Researcher: The target is an HTH marR-type domain-containing protein from Erysipelotrichia bacterium.

Target sequence: MKDRFANFTAMTNRINRNVYRIKFKALEGFDIKTVHVPCLYHLLRKDGLTATELCKLCEEDKAIMSRTLDYLEKKEYVFVESKKTKRYNCPYYLTEKGRKLAEMLNYKIETVLDEVNEHIPDEELAKFYSYLSTLDESLEFIANSIAHIAKKI

Starting minibinder: MRYPDMSPDQQQRARRALRRAVRELGYFLRQARSSGGDDAELKEYTGMTLEEARARARRTHAEMSAIFEGASDPEARELMAELDEVVAALL

Modelled complex:
């Protein structure tokens, strides 16, 4: 396949853009933005996560996560045990309002994935995710190697 | 048409439809529990009142039970058991 890097870059950019558009549409009428979605998703799967754990899971920096959690708390989507002595290690929980929103977002995303999967047989979908995982690991290794090589030059 | 008489491709599509039904009704159940049965809140998140969700659950359960009658493979049987459980909890 000629121009594999350009084709890969164009496809991944288009996929990311379409995922963002789907998330944006799902949030219409609600007072949250796409940046808040990963935090709600992870808290739906596991309550009691700290800001540090959420930073890691969401692949987000501390400043952005802090603003996200402050906003979600102000809007009463999450809460923290405010009587704890250590703020950094305080676990966050979904409120009932937050759980309803997170469940709705999760359901909408899963419905979209079902529509995508209708065009791909189960066996081929498993192969696709296997190849995607290998590619992800290879790209991460190469990116780290490029940084190392650049330091030597 | 009955699931055992379907081709392998038709069976895969039927199982996917059943999985979607289980997910949809499970979502309705969770939203109903979170809303305490408040139809205004439930309708905001699902587009349905509780009674509308129950009517869909009854319809879906009847349709899937008829289609999957006689299914022998483990995945189909597990999905039907999940549907039975979700419908019973919603009703």

Modeller: All structures and effects here are computed predictions, judged at the binding interface rather than measured.

Researcher: What does E44R do, in the binder's second helix?

Modeller: Predicted affinity rises, and this mutant becomes the incumbent. The glutamate only grazed the target's F30, whereas arginine lies against that ring and hydrogen-bonds to the backbone of G29 in the same loop. The target's K100 also changes partners, losing its salt bridge to binder E41 and gaining hydrogen bonds from binder Q31, S34 and S35.

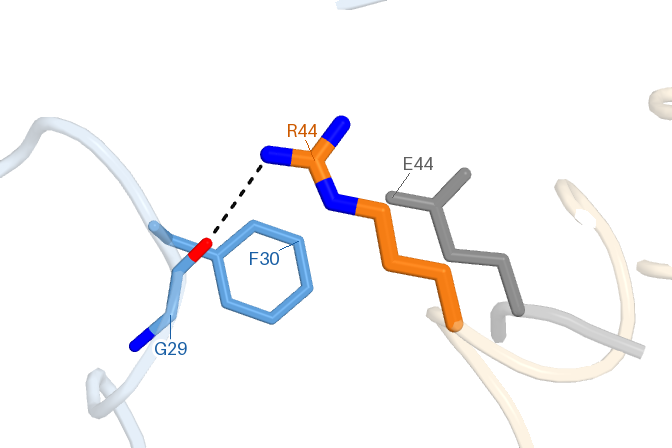
E44R beside target G29 and F30, with the old side chain gray, the new one orange and target residues blue. Only one of the repeated predictions is pictured each time, with dashes for its possible hydrogen bonds; a bond that most other predictions lack is treated as absent in the text.

Researcher: And Y45L, next door?

Modeller: That is predicted to be very damaging. Tyrosine rests against the target's F30, K100, L101 and M104, while leucine reaches only K100, and the new hydrogen bonds to that lysine disappear. Leucine seems too small to span this largely hydrophobic patch. We keep Y45.

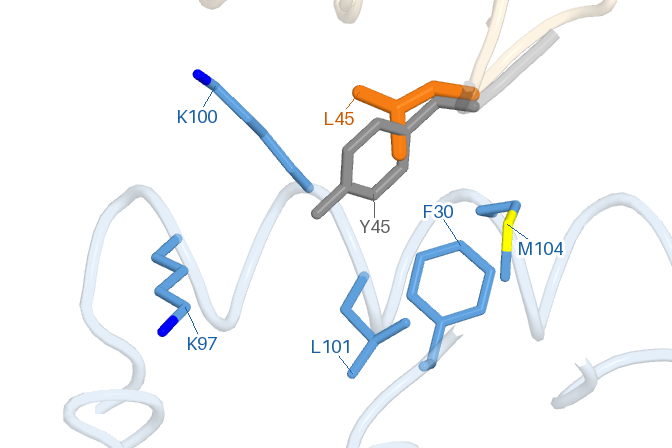
Y45L with target F30, K97, K100, L101 and M104.

Researcher: What about Y27W, in the first helix?

Modeller: The mutant is far less likely to bind, by the model, so Y27 stays. That tyrosine lies across E103, M104 and Y107 on a target helix. With tryptophan, the binder has no reliable placement. The larger ring may not fit, but there are no trustworthy new contacts to confirm that.

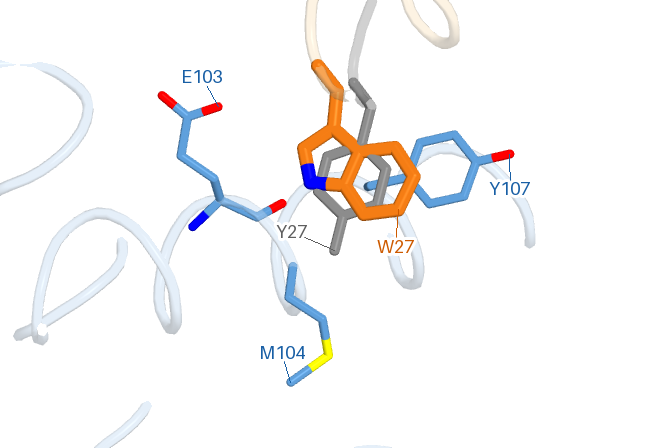
Y27W with target E103, M104 and Y107.

Researcher: How does R44A fare?

Modeller: It is expected to be a weaker binder, and arginine remains. Alanine cannot bond to the target's G29 backbone and hardly reaches F30. Binder E41 regains its salt bridge to target K100, apparently without making up the loss. This suggests that removing the original glutamate was not the whole benefit of arginine.

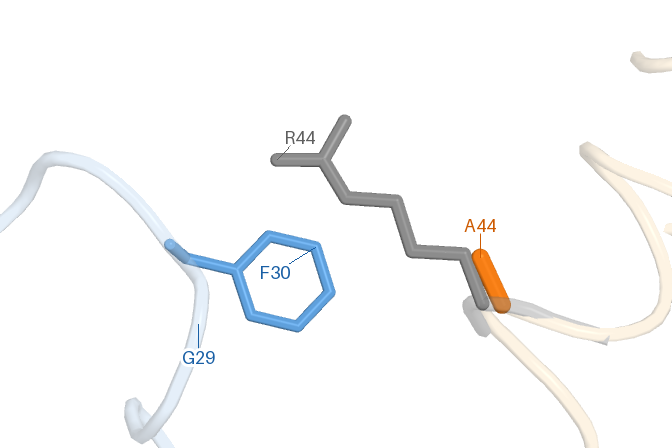
R44A with target G29 and F30.

Researcher: Suppose R20I, E24K, Y27R and R44S come together?

Modeller: Predicted affinity falls sharply, leaving the incumbent in place. In the incumbent, R20 leans on target D114, E24 hydrogen-bonds to target Y107, and Y27 and R44 make the contacts already described. The mutant alters all of these and yields no dependable arrangement, so no single replacement can be blamed.

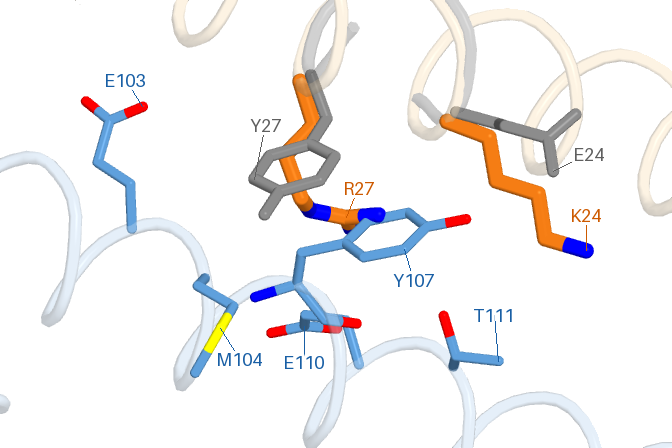
Y27R and E24K, overlaid on the earlier design's pose, with target E103, M104, Y107, E110 and T111.

Researcher: And Y27E alone?

Modeller: It is predicted to destabilize the complex severely, and is not kept. The model cannot settle on how this mutant docks. Glutamate would take away the ring covering target M104 and Y107 and put a negative charge near target E103, and either could be costly.

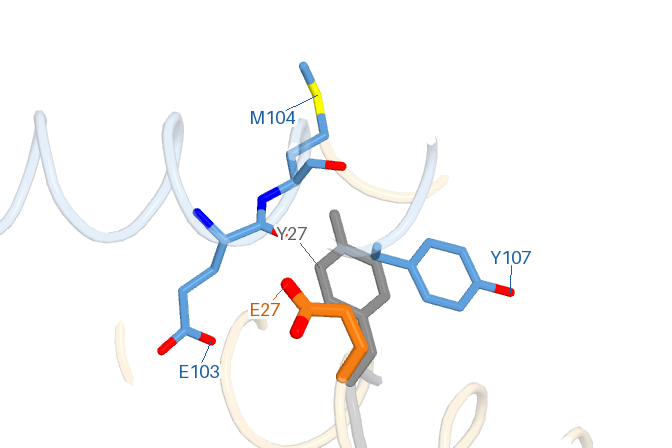
Y27E, overlaid on the earlier design's pose, with target E103, M104 and Y107.

Researcher: What happens with Y27L?

Modeller: The model makes this one much less likely to bind, again without a credible docked structure, so tyrosine stays. Leucine is hydrophobic but lacks the flat ring and hydroxyl. Hydrophobicity alone therefore seems insufficient against target E103, M104 and Y107.

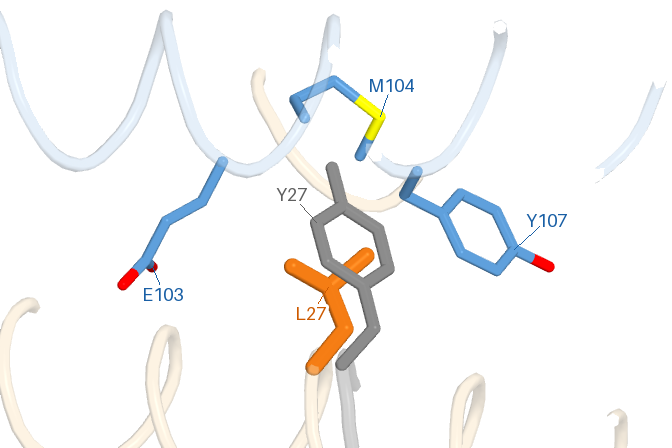
Y27L with target E103, M104 and Y107.

Researcher: How about R16W, Y27F, R44W and Y45D in one mutant?

Modeller: We expect a far weaker binder, and the incumbent stands. Its R16, in the first helix, hydrogen-bonds to the backbone of target N117, E118 and I120 and forms a salt bridge with D122. Tryptophan could hardly reproduce that network, and aspartate at 45 brings charge to a hydrophobic patch. But the mutant's placement is uncertain and the replacements are confounded, so we cannot tell whether phenylalanine alone would serve at 27.

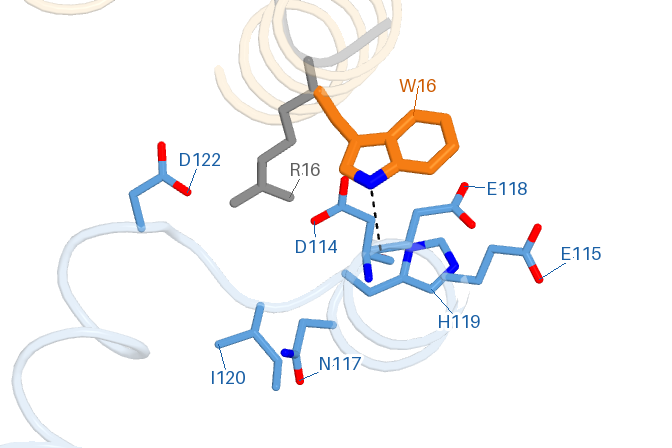
R16W with the target stretch from D114 to D122, including N117, E118 and I120.

Researcher: What does R30Y do in the binder's first helix?

Modeller: It is predicted to be advantageous, giving us a new incumbent. Arginine formed a salt bridge with target E103, while tyrosine lies against both E103 and K100. Charged side chains have hydrocarbon stems, and covering those with a ring may be worth more than an exposed ion pair. The gain comes even though binder Y45 loses touch with target L101.

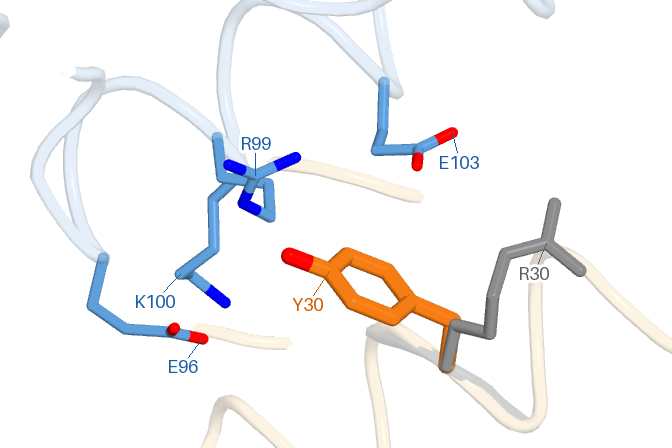
R30Y with target E96, R99, K100 and E103.

Researcher: And E41R, in the second helix?

Modeller: Predicted affinity falls steeply, so it is dropped. The incumbent's glutamate sits against target K100, and arginine would put a positive charge beside that lysine. Repulsion is a reasonable inference, although the mutant gives no reliable complex to inspect.

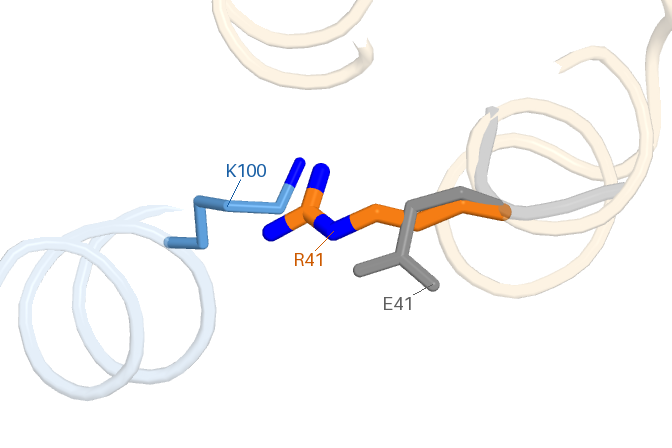
E41R, overlaid on the earlier design's pose, with target K100.

Researcher: What about F28L, in the first helix?

Modeller: That is predicted to be tolerated, with no real change, and the incumbent keeps phenylalanine. Neither side chain makes lasting contact with the target. Binder E24 loses its hydrogen bond to target Y107 at no evident cost.

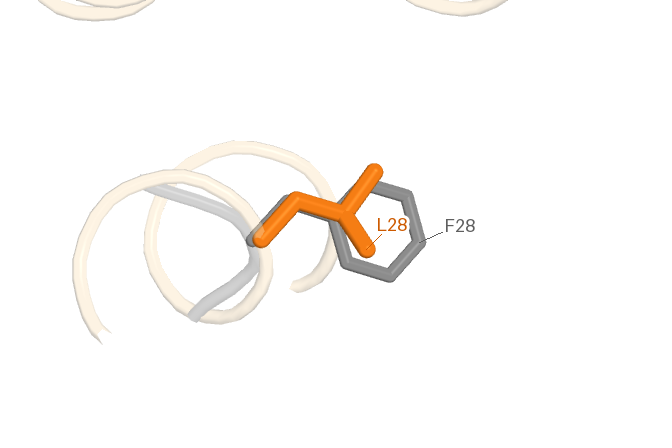
F28L, with no target residue close enough to be drawn.

Researcher: Take E41D, S72D, D73L and E85R together.

Modeller: They are predicted to stabilize the complex, and the incumbent now carries all four. Where glutamate merely rested against target K100, the shorter aspartate forms a salt bridge with it. Binder positions 72 and 73, in a loop, and 85, in the fourth helix, make no consistent target contact before or after. The salt bridge is a plausible explanation, but no mutant isolates it.

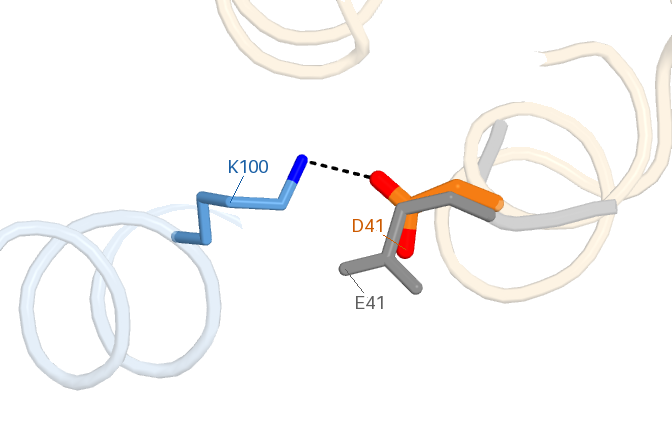
E41D with target K100.

Researcher: How does R44K compare?

Modeller: Predicted affinity is essentially unchanged, and we stay with arginine. Lysine still lies against target F30 but lacks the hydrogen bond to G29. That bond therefore looks dispensable. Given the glutamate and alanine results, what seems to count is a long, positively charged side chain that reaches the ring.

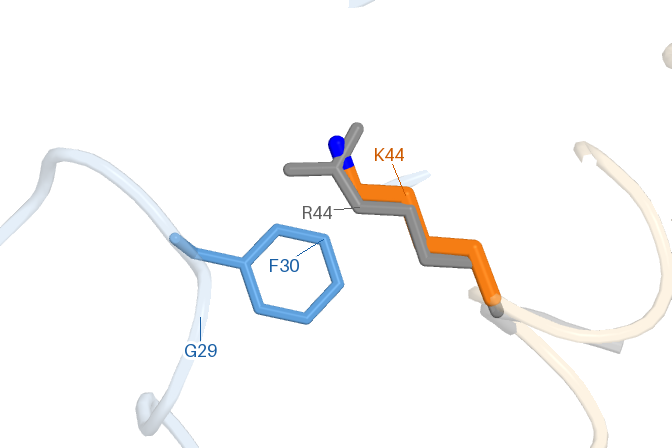
R44K with target G29 and F30.

Researcher: And Y45M?

Modeller: It is less likely to bind, by the model, so tyrosine is retained. Methionine touches the same target residues, F30, K100 and M104, although binder R44 loses its bond to target G29. Since lysine managed without that bond, the contacts do not fully explain the drop. A rigid ring may fill this patch better than either methionine or leucine.

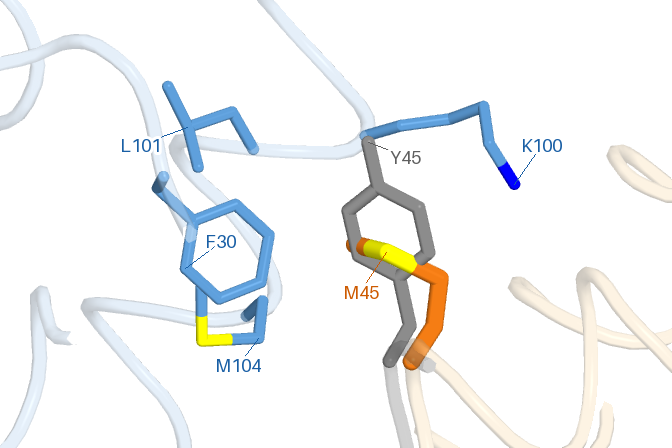
Y45M with target F30, K100, L101 and M104.

Researcher: What does Y27L do on the present incumbent?

Modeller: Here too it is predicted to be highly damaging, and is not adopted. This time there are contacts to examine. Leucine still meets target E103 and Y107 but loses M104, and new packing of binder R23 against Y107 does not compensate. Coverage of the methionine may be part of what tyrosine provides.

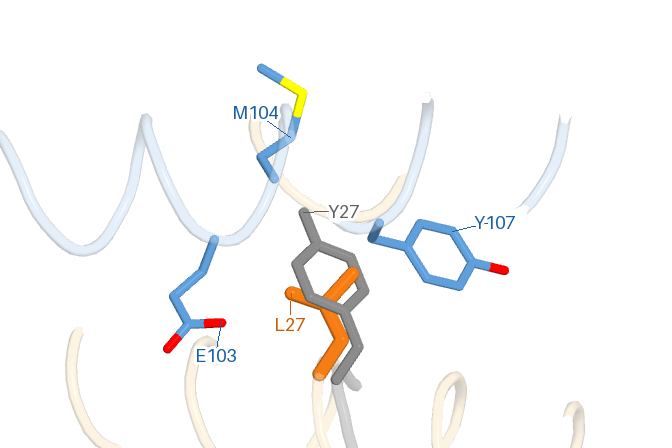
Y27L with target E103, M104 and Y107.

Researcher: Which design is best overall?

Modeller: The incumbent, with E44R, R30Y, E41D, S72D, D73L and E85R. It is expected to be a much stronger binder than the starting design, and its interface is predicted with confidence.

Its sequence: MRYPDMSPDQQQRARRALRRAVRELGYFLYQARSSGGDDADLKRYTGMTLEEARARARRTHAEMSAIFEGADLPEARELMAELDRVVAALL

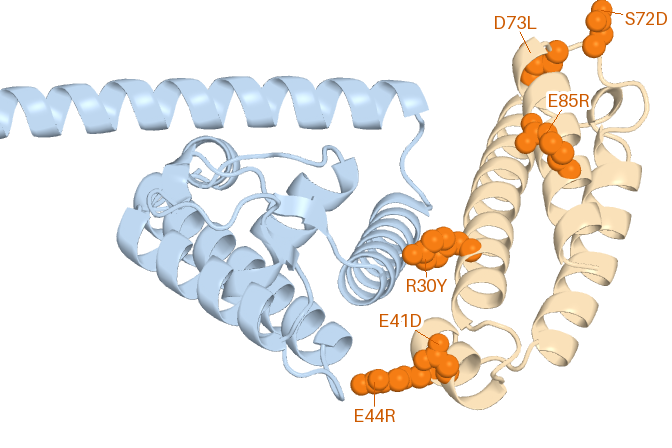
The whole final complex, with the target pale blue, the binder pale orange and side chains that differ from the start as orange spheres.

Researcher: So what does this target want from a binder?

Modeller: The predictions favor tyrosines at binder positions 27, 30 and 45. Y27 covers target E103, M104 and Y107, Y30 covers K100 and E103, and Y45 covers F30, K100 and M104. They also favor arginine or lysine at 44 against target F30. Around target K100, the best design offers an acid, D41, and hydrogen bonds from Q31, S34 and S35.

Further along, binder R16 and R19 pair with target D122, with Q12 alongside. Binder R20 and R23 meet target D114, and binder E24 bonds to target Y107. None of these binder positions was changed alone, so their individual importance is less certain.

The predictions argue against tryptophan, leucine or glutamate at 27, leucine or methionine at 45, alanine or glutamate at 44, and arginine at 41, beside the target's K100.